# Reading a nanobody interface, one mutant at a time

The target is a glyoxalase-like domain-containing protein from Virgisporangium, possibly a single domain of it: MDEIGEWVVIAEARRPSDARSDALNWFTEAGFTLNPQPGRAGFGVEGVDDEQIRVDALFNGTWWRVSLRRDAMP

The starting binder is a nanobody: QVQLQESGGGLVQPGGSLRLSCAASGSNLDTLMAGWYRQTPGNQRELVATILTSGGTNYADSLKGRFTISRENAENTVYLQMNSLKPEDTAIYYCKYAVLNPGNRLQSYWGQGTQVTVSS

In silico complex, binder last:
Amino acid sequence: MDEIGEWVVIAEARRPSDARSDALNWFTEAGFTLNPQPGRAGFGVEGVDDEQIRVDALFNGTWWRVSLRRDAMP
Amino acid sequence: QVQLQESGGGLVQPGGSLRLSCAASGSNLDTLMAGWYRQTPGNQRELVATILTSGGTNYADSLKGRFTISRENAENTVYLQMNSLKPEDTAIYYCKYAVLNPGNRLQSYWGQGTQVTVSS
């Protein structure tokens, strides 16, 4: 399931809170309904499994990335 | 490098209609989402409508039913049909394209804006 090129980077930022906020904004713009139940990313999206959203800490925690698996793209 | 050009704005009377166009320059664009936003002085840009590659659309709740977003795939162009215009629709309208760049990263591109004025 986790092959190279399968993930789309939807947000990146220096702080995890900024990366999360940017990702949530993207989901809202694309018409998704946000779920207040926390997942691994600290939020959920209706119709999107927890395993389809990925949050990575890069460069020893100085850069954060939120990715969405392509099969969750509407 | 992607450049966007909005057109179709102008002065219109209340109750009138306008059709905005947004053409994207560039070849082989992998556009996941395009949309329209608007901004009045002293306020942040607000979402008007988005359209996905799949054809799925999303509208700001207050504008649903009066505005319609559509896409012409062959020309990398997105349209906003605005009907039953009201003075509160007066704003600068911006288009935005969210394009997949190499490395599967979304990058947003914005147009320069087109003025829509609804006034007697």
């Amino acid at each position: 399931m986790d092959e190279i090129g399968e993930w789309v980077v939807i947000a990146e930022a220096r702080r995890p809170s900024d990366a999360r906020s940017d990702a949530l904004n993207w989901f809202t713009e694309a018409g998704f309904t946000l779920n207040p139940q926390p997942g691994r990313a600290g939020f959920g999206v209706e119709g999107v499994d927890d395993e389809q959203i990925r949050v990575d800490a890069l460069f020893n925690g100085t850069w954060w990335r939120v990715s969405l698996r392509r099969d969750a793209m509407p | 490098q992607v450049q966007l050009q909005e057109s179709g704005g102008g002065l219109v009377q209340p109750g009138g209609s306008l059709r905005l166009s947004c053409a994207a320059s560039g070849s082989n664009l992998d556009t996941l989402m395009a949309g329209w936003y608007r901004q009045t002085p002293g306020n942040q840009r607000e979402l008007v409508a988005t359209i996905l590659t799949s054809g799925g659309t999303n509208y700001a709740d207050s504008l649903k039913g009066r505005f319609t977003i559509s896409r012409e795939n062959a020309e990398n162009t997105v349209y906003l049909q605005m009907n039953s215009l009201k003075p509160e629709d007066t704003a600068i309208y911006y288009c935005k394209y969210a394009v997949l760049n190499p490395g599967n990263r979304l990058q947003s591109y914005w147009g320069q804006g087109t003025q829509v004025t609804v006034s007697s």

The site includes a target strand (W7 to I10), helical residues (E6, W26, T28, E29, A30, R70) and loop residues (G31, M73, P74). Numbering is sequential along each chain, not an antibody scheme. All structures and binding effects here are computed, and none has been tested experimentally.

Each mutant is built from and compared with the template, the best design so far. Mutations are always in the binder.

## The binder's loops at the strand and helix

M33Y+R105A changes a CDR1 methionine resting on target E29 and A30, and a CDR3 arginine that touches target V9 and pairs with E12, close to the like-charged R65. The predicted effect on binding is strongly unfavorable. No reliable pose emerges, so crowding by tyrosine and loss of the salt bridge are only possibilities.

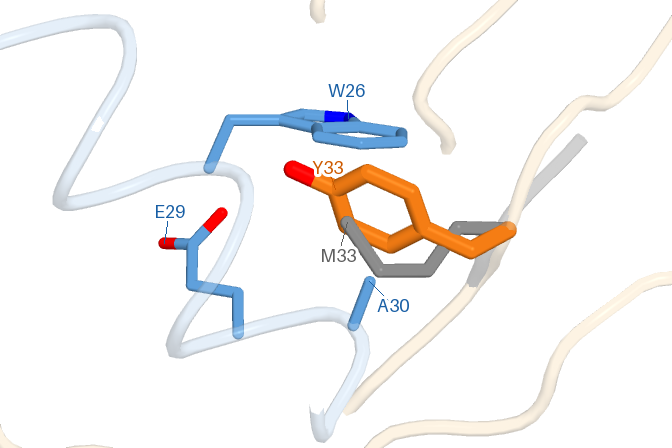
M33Y overlaid on the template's pose near target W26, E29 and A30, with the old side chain gray, the new one orange and the target blue. Each close-up shows one of several predicted models, with close polar atoms joined by dashes; some don't hold up in repeat predictions, and the text doesn't count them.

N58Y+R105Y replaces the same arginine and a CDR2 asparagine that hydrogen-bonds to the backbone of target T28 and E29. The pair is predicted to be unfavorable for binding. Its placement is uncertain, but two rings may be poor substitutes for those polar contacts.

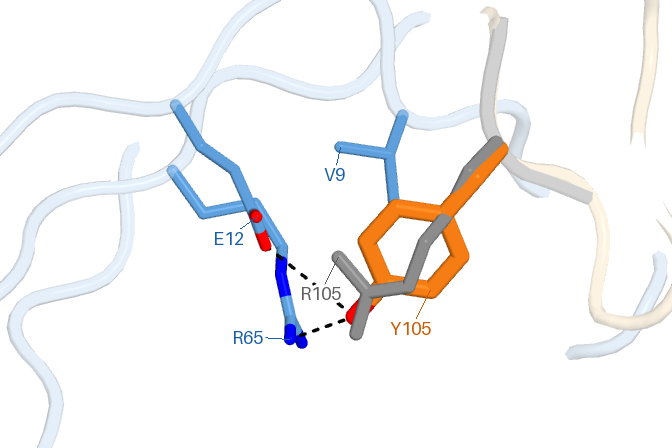
R105Y beside target V9, E12 and R65.

S54V removes a CDR2 hydroxyl that bonds to the backbone of target P74. With valine present, the binder's hold is expected to loosen. The new contacts are unresolved, though valine's inability to form a side-chain hydrogen bond is a likely cause.

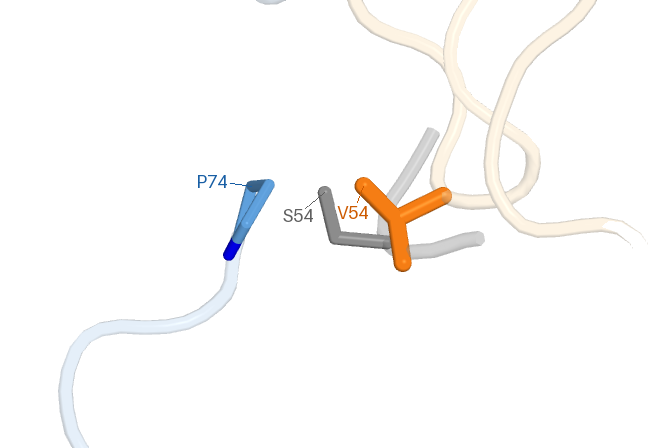
S54V beside target P74.

L32M+N104R alters a CDR1 leucine touching target M73 and a CDR3 asparagine bonded to target R70 and the backbone of G5, W7 and V9. This mutant gives a predicted affinity loss. It has no dependable pose; one suspect is the new positive charge near target R70.

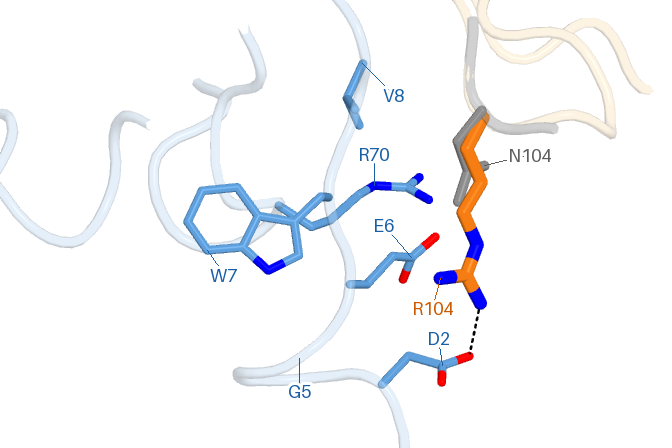
N104R among target D2, G5, E6, W7, V8 and R70.

L52D+R105N changes a leucine lying against target A30 and P74, along with the arginine paired with target E12. The computed effect is strongly unfavorable. The geometry is unclear, but putting a carboxylate on a nonpolar patch while giving up a salt bridge could be costly.

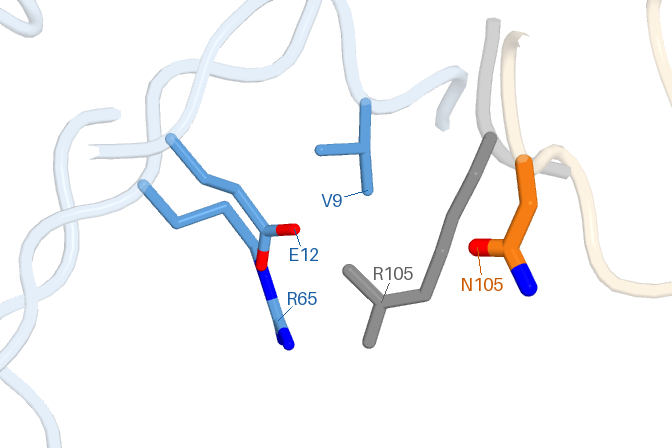
R105N overlaid on the template's pose near target V9, E12 and R65.

L32I+G56V reshapes the leucine on target M73 and adds a side chain at a CDR2 glycine with no stable target contact. The pair is predicted to be favorable for binding and becomes the template. I32 keeps target M73 and also reaches W26, while V56 finds no steady partner. Extra nonpolar packing may help, although neither mutation is tested alone.

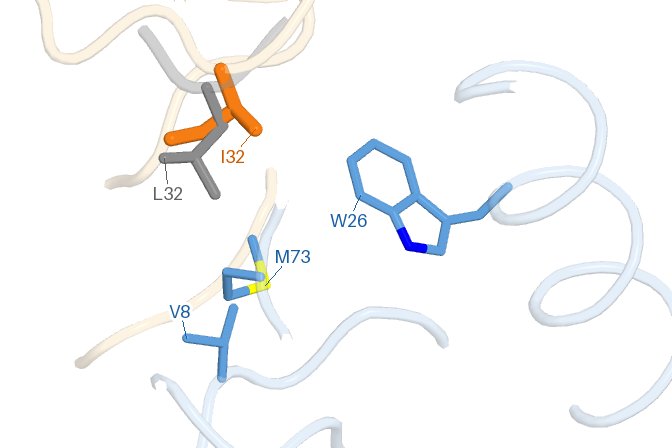
L32I beside target V8, W26 and M73.

## Around target E29 and W26

T50D+R105M replaces a threonine that touches target E29 and bonds to its backbone, plus the arginine facing target E12. With both present, the modeled hold loosens sharply. No pose is trustworthy, but repulsion between aspartate and target E29 is plausible.

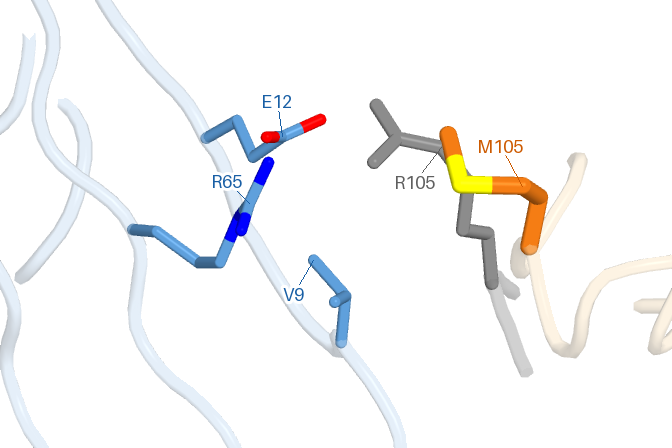
R105M overlaid on the template's pose near target V9, E12 and R65.

I32L+T50N+L100V reverts the isoleucine on target W26 and M73, changes the threonine at target E29, and shortens a CDR3 leucine on target V8. Predicted affinity is about level, and the template stays. L32 loses target W26, V100 keeps target V8, and N50 bonds to the backbone of target E29 and A30. Among other shifts, binder D30 gains a salt bridge to target R70, so gains and losses may cancel.

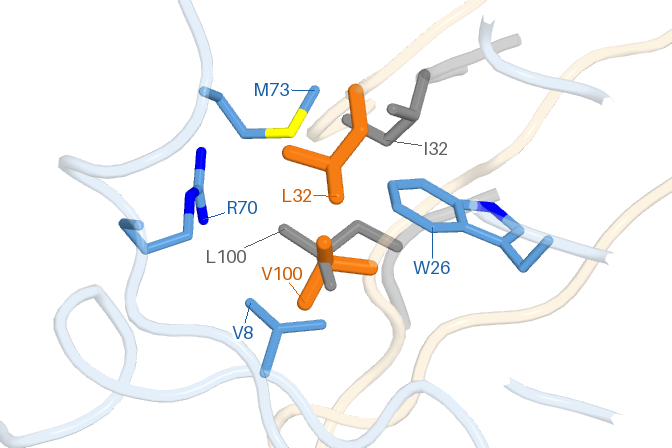
I32L+L100V near target V8, W26, R70 and M73.

K96R+R105S+L106V changes the salt-bridge partners of target E29 and E12, and a leucine nestled against target V8, I10 and W26. The prediction rates the effect as strongly unfavorable. Without a reliable pose, disturbed charge pairing cannot be separated from reduced packing.

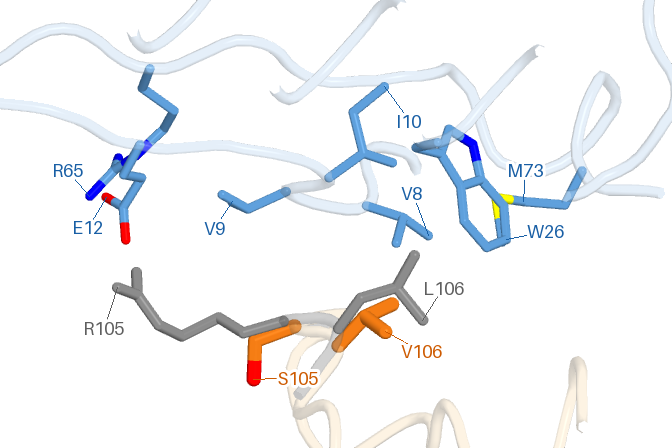
R105S+L106V overlaid on the template's pose near target V8, I10, E12 and W26.

M33T+N58F+L106G alters the methionine on target W26, E29 and A30, the asparagine bonded to target T28, and that same leucine. The combination is predicted to be very unfavorable for binding. Its contacts are uncertain, though glycine probably leaves a gap and makes CDR3 more flexible.

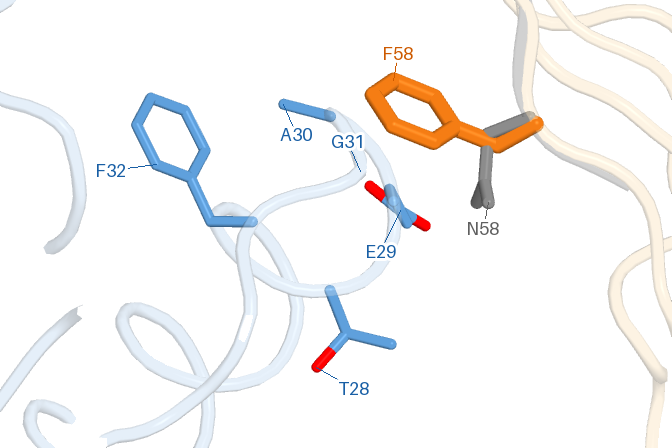
N58F overlaid on the template's pose along target T28 to F32.

T50Y+L52Y+N104F puts rings in place of the threonine at target E29, the leucine on target A30 and P74, and the asparagine bonded to target V9 and R70. With all three present, the hold is expected to weaken greatly. The model cannot place the binder confidently, perhaps because the rings need too much room.

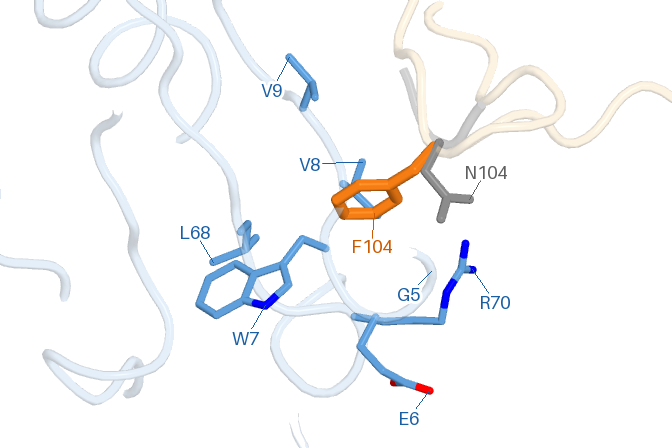
N104F overlaid on the template's pose near target G5 to V9, L68 and R70.

## CDR2 and the neighboring nonpolar contacts

T53S trims a methyl group from a CDR2 residue with no lasting target contact. Predicted affinity is essentially unchanged, and the template is kept. Serine also finds no steady partner, which probably explains the indifference.

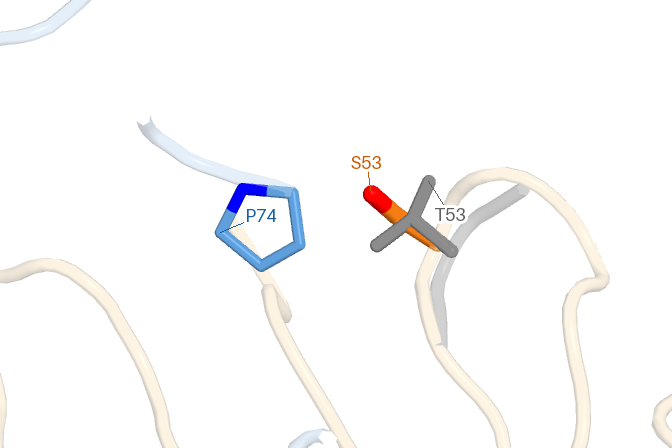
T53S with target P74.

I32V+L100W shrinks the residue on target W26 and M73 and enlarges the one on target V8. The computed effect on binding is strongly unfavorable. No clear pose results; tryptophan may be too bulky where leucine and valine both fit, and V32 may reach less well.

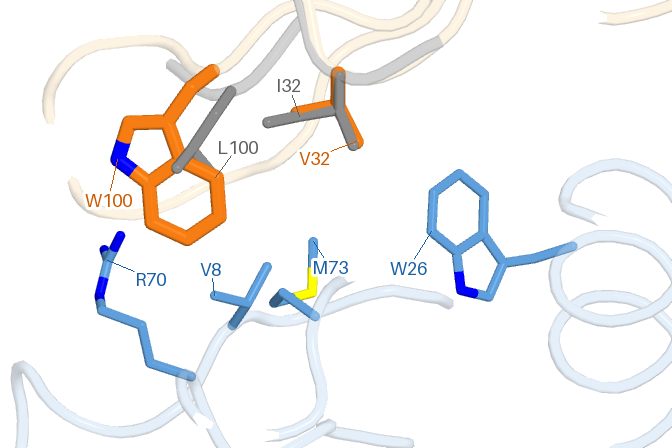
I32V+L100W overlaid on the template's pose near target V8, W26, R70 and M73.

T50N+R105K+L106K changes the threonine at target E29, the arginine at target E12, and the leucine on target V8, I10 and W26. It is predicted to be very unfavorable for binding. The pose is unresolved, but N50 appeared in a neutral mutant, so suspicion falls on the lysines, especially a charged K106 facing a nonpolar patch.

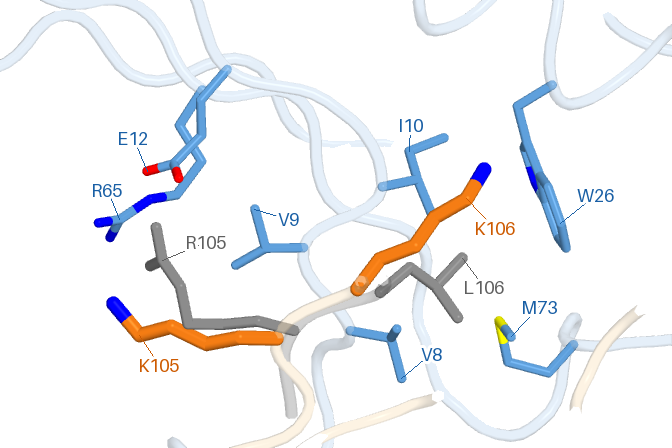
R105K+L106K overlaid on the template's pose near target V8, I10, E12 and W26.

M33F+T50S+L52A enlarges the residue on target W26, E29 and A30, while trimming the threonine at target E29 and the leucine on target A30 and P74. With these present, the modeled hold tightens, and this becomes the template.

F33 keeps methionine's partners, S50 touches target E29 without the hydrogen bond, and A52 keeps only target A30. Binder I32, V56 and N58 gain packing against target A30, G31 and T28 respectively, while a few contacts lapse, including binder N104's backbone bond to target V9. The smaller side chains may let the ring settle against the helix, but no mutation can take sole credit.

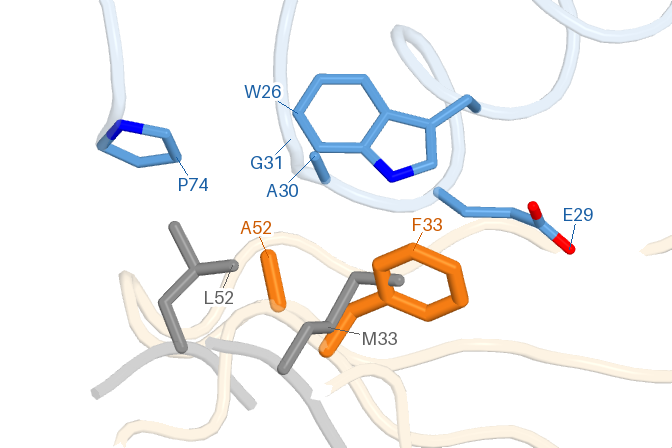
M33F+L52A beside target W26, E29, A30, G31 and P74.

N104G+L106E replaces an asparagine now contacting target G5, V8 and R70, and the leucine on target I10 and W26. The result is a large predicted affinity loss. With no dependable pose, the likely explanations are lost side-chain contacts and a charge on a greasy surface.

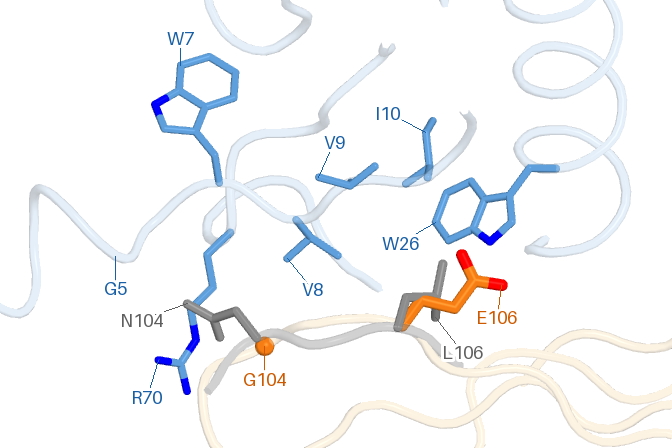
N104G+L106E overlaid on the template's pose near target G5, V8, I10, W26 and R70.

S50D swaps the serine touching target E29 for an acid. The prediction marks it as strongly unfavorable. Its contacts are unknown, but this single mutation supports the idea that neighboring carboxylates repel here, as suspected for T50D.

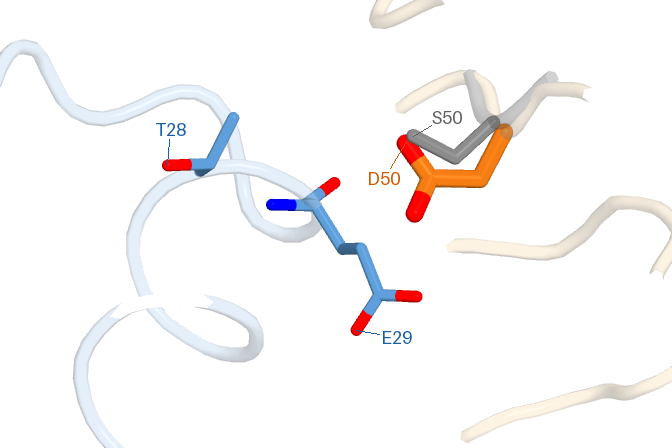
S50D overlaid on the template's pose near target T28 and E29.

S54N lengthens a serine that has no steady target contact in this template. It is predicted to be favorable for binding and is carried forward. N54 hydrogen-bonds to the backbone of target G31, probably because its amide reaches farther than a hydroxyl.

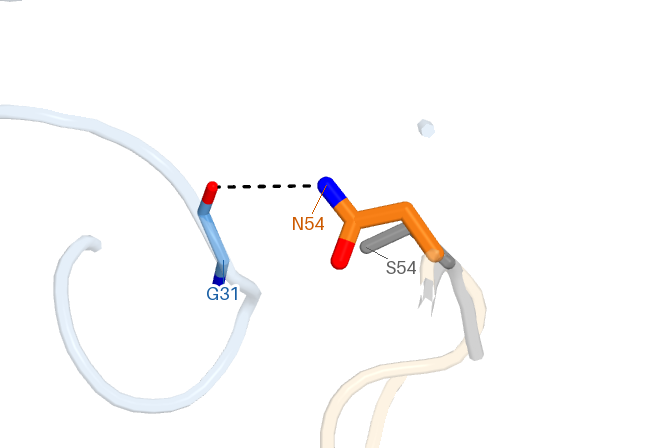
S54N beside target G31.

## What this target wants

The best design overall carries L32I+M33F+T50S+L52A+S54N+G56V: QVQLQESGGGLVQPGGSLRLSCAASGSNLDTIFAGWYRQTPGNQRELVASIATNGVTNYADSLKGRFTISRENAENTVYLQMNSLKPEDTAIYYCKYAVLNPGNRLQSYWGQGTQVTVSS

It is predicted to bind far better than the starting nanobody, with moderate confidence in the modeled interface.

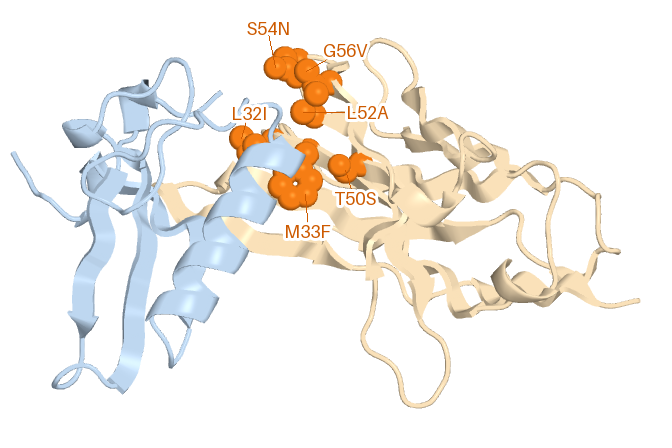
The final complex, with the target pale blue, the binder pale orange and side chains that differ from the start as orange spheres.

The predictions favor nonpolar cover across the site: binder I32 and F33 on target W26 and A30, binder L100 on target V8 and M73, and binder L106 on target I10 and W26. In CDR2 they favor small residues at 50 and 52, at least alongside F33, with V56 resting on target G31. Hydrogen bonds run from binder Y37 to target E29, and from binder N54 and N58 to the target backbone.

They argue against an acid at binder position 50 and valine at 54. More tentatively, since these changes came in combinations, they disfavor charge at 52 or 106, shrinking 106, and large rings at 50, 52, 58 or 100. Binder N104 and R105 are best kept: every mutant altering either fares worse, although neither is changed alone and R105 is not among the final modeled contacts.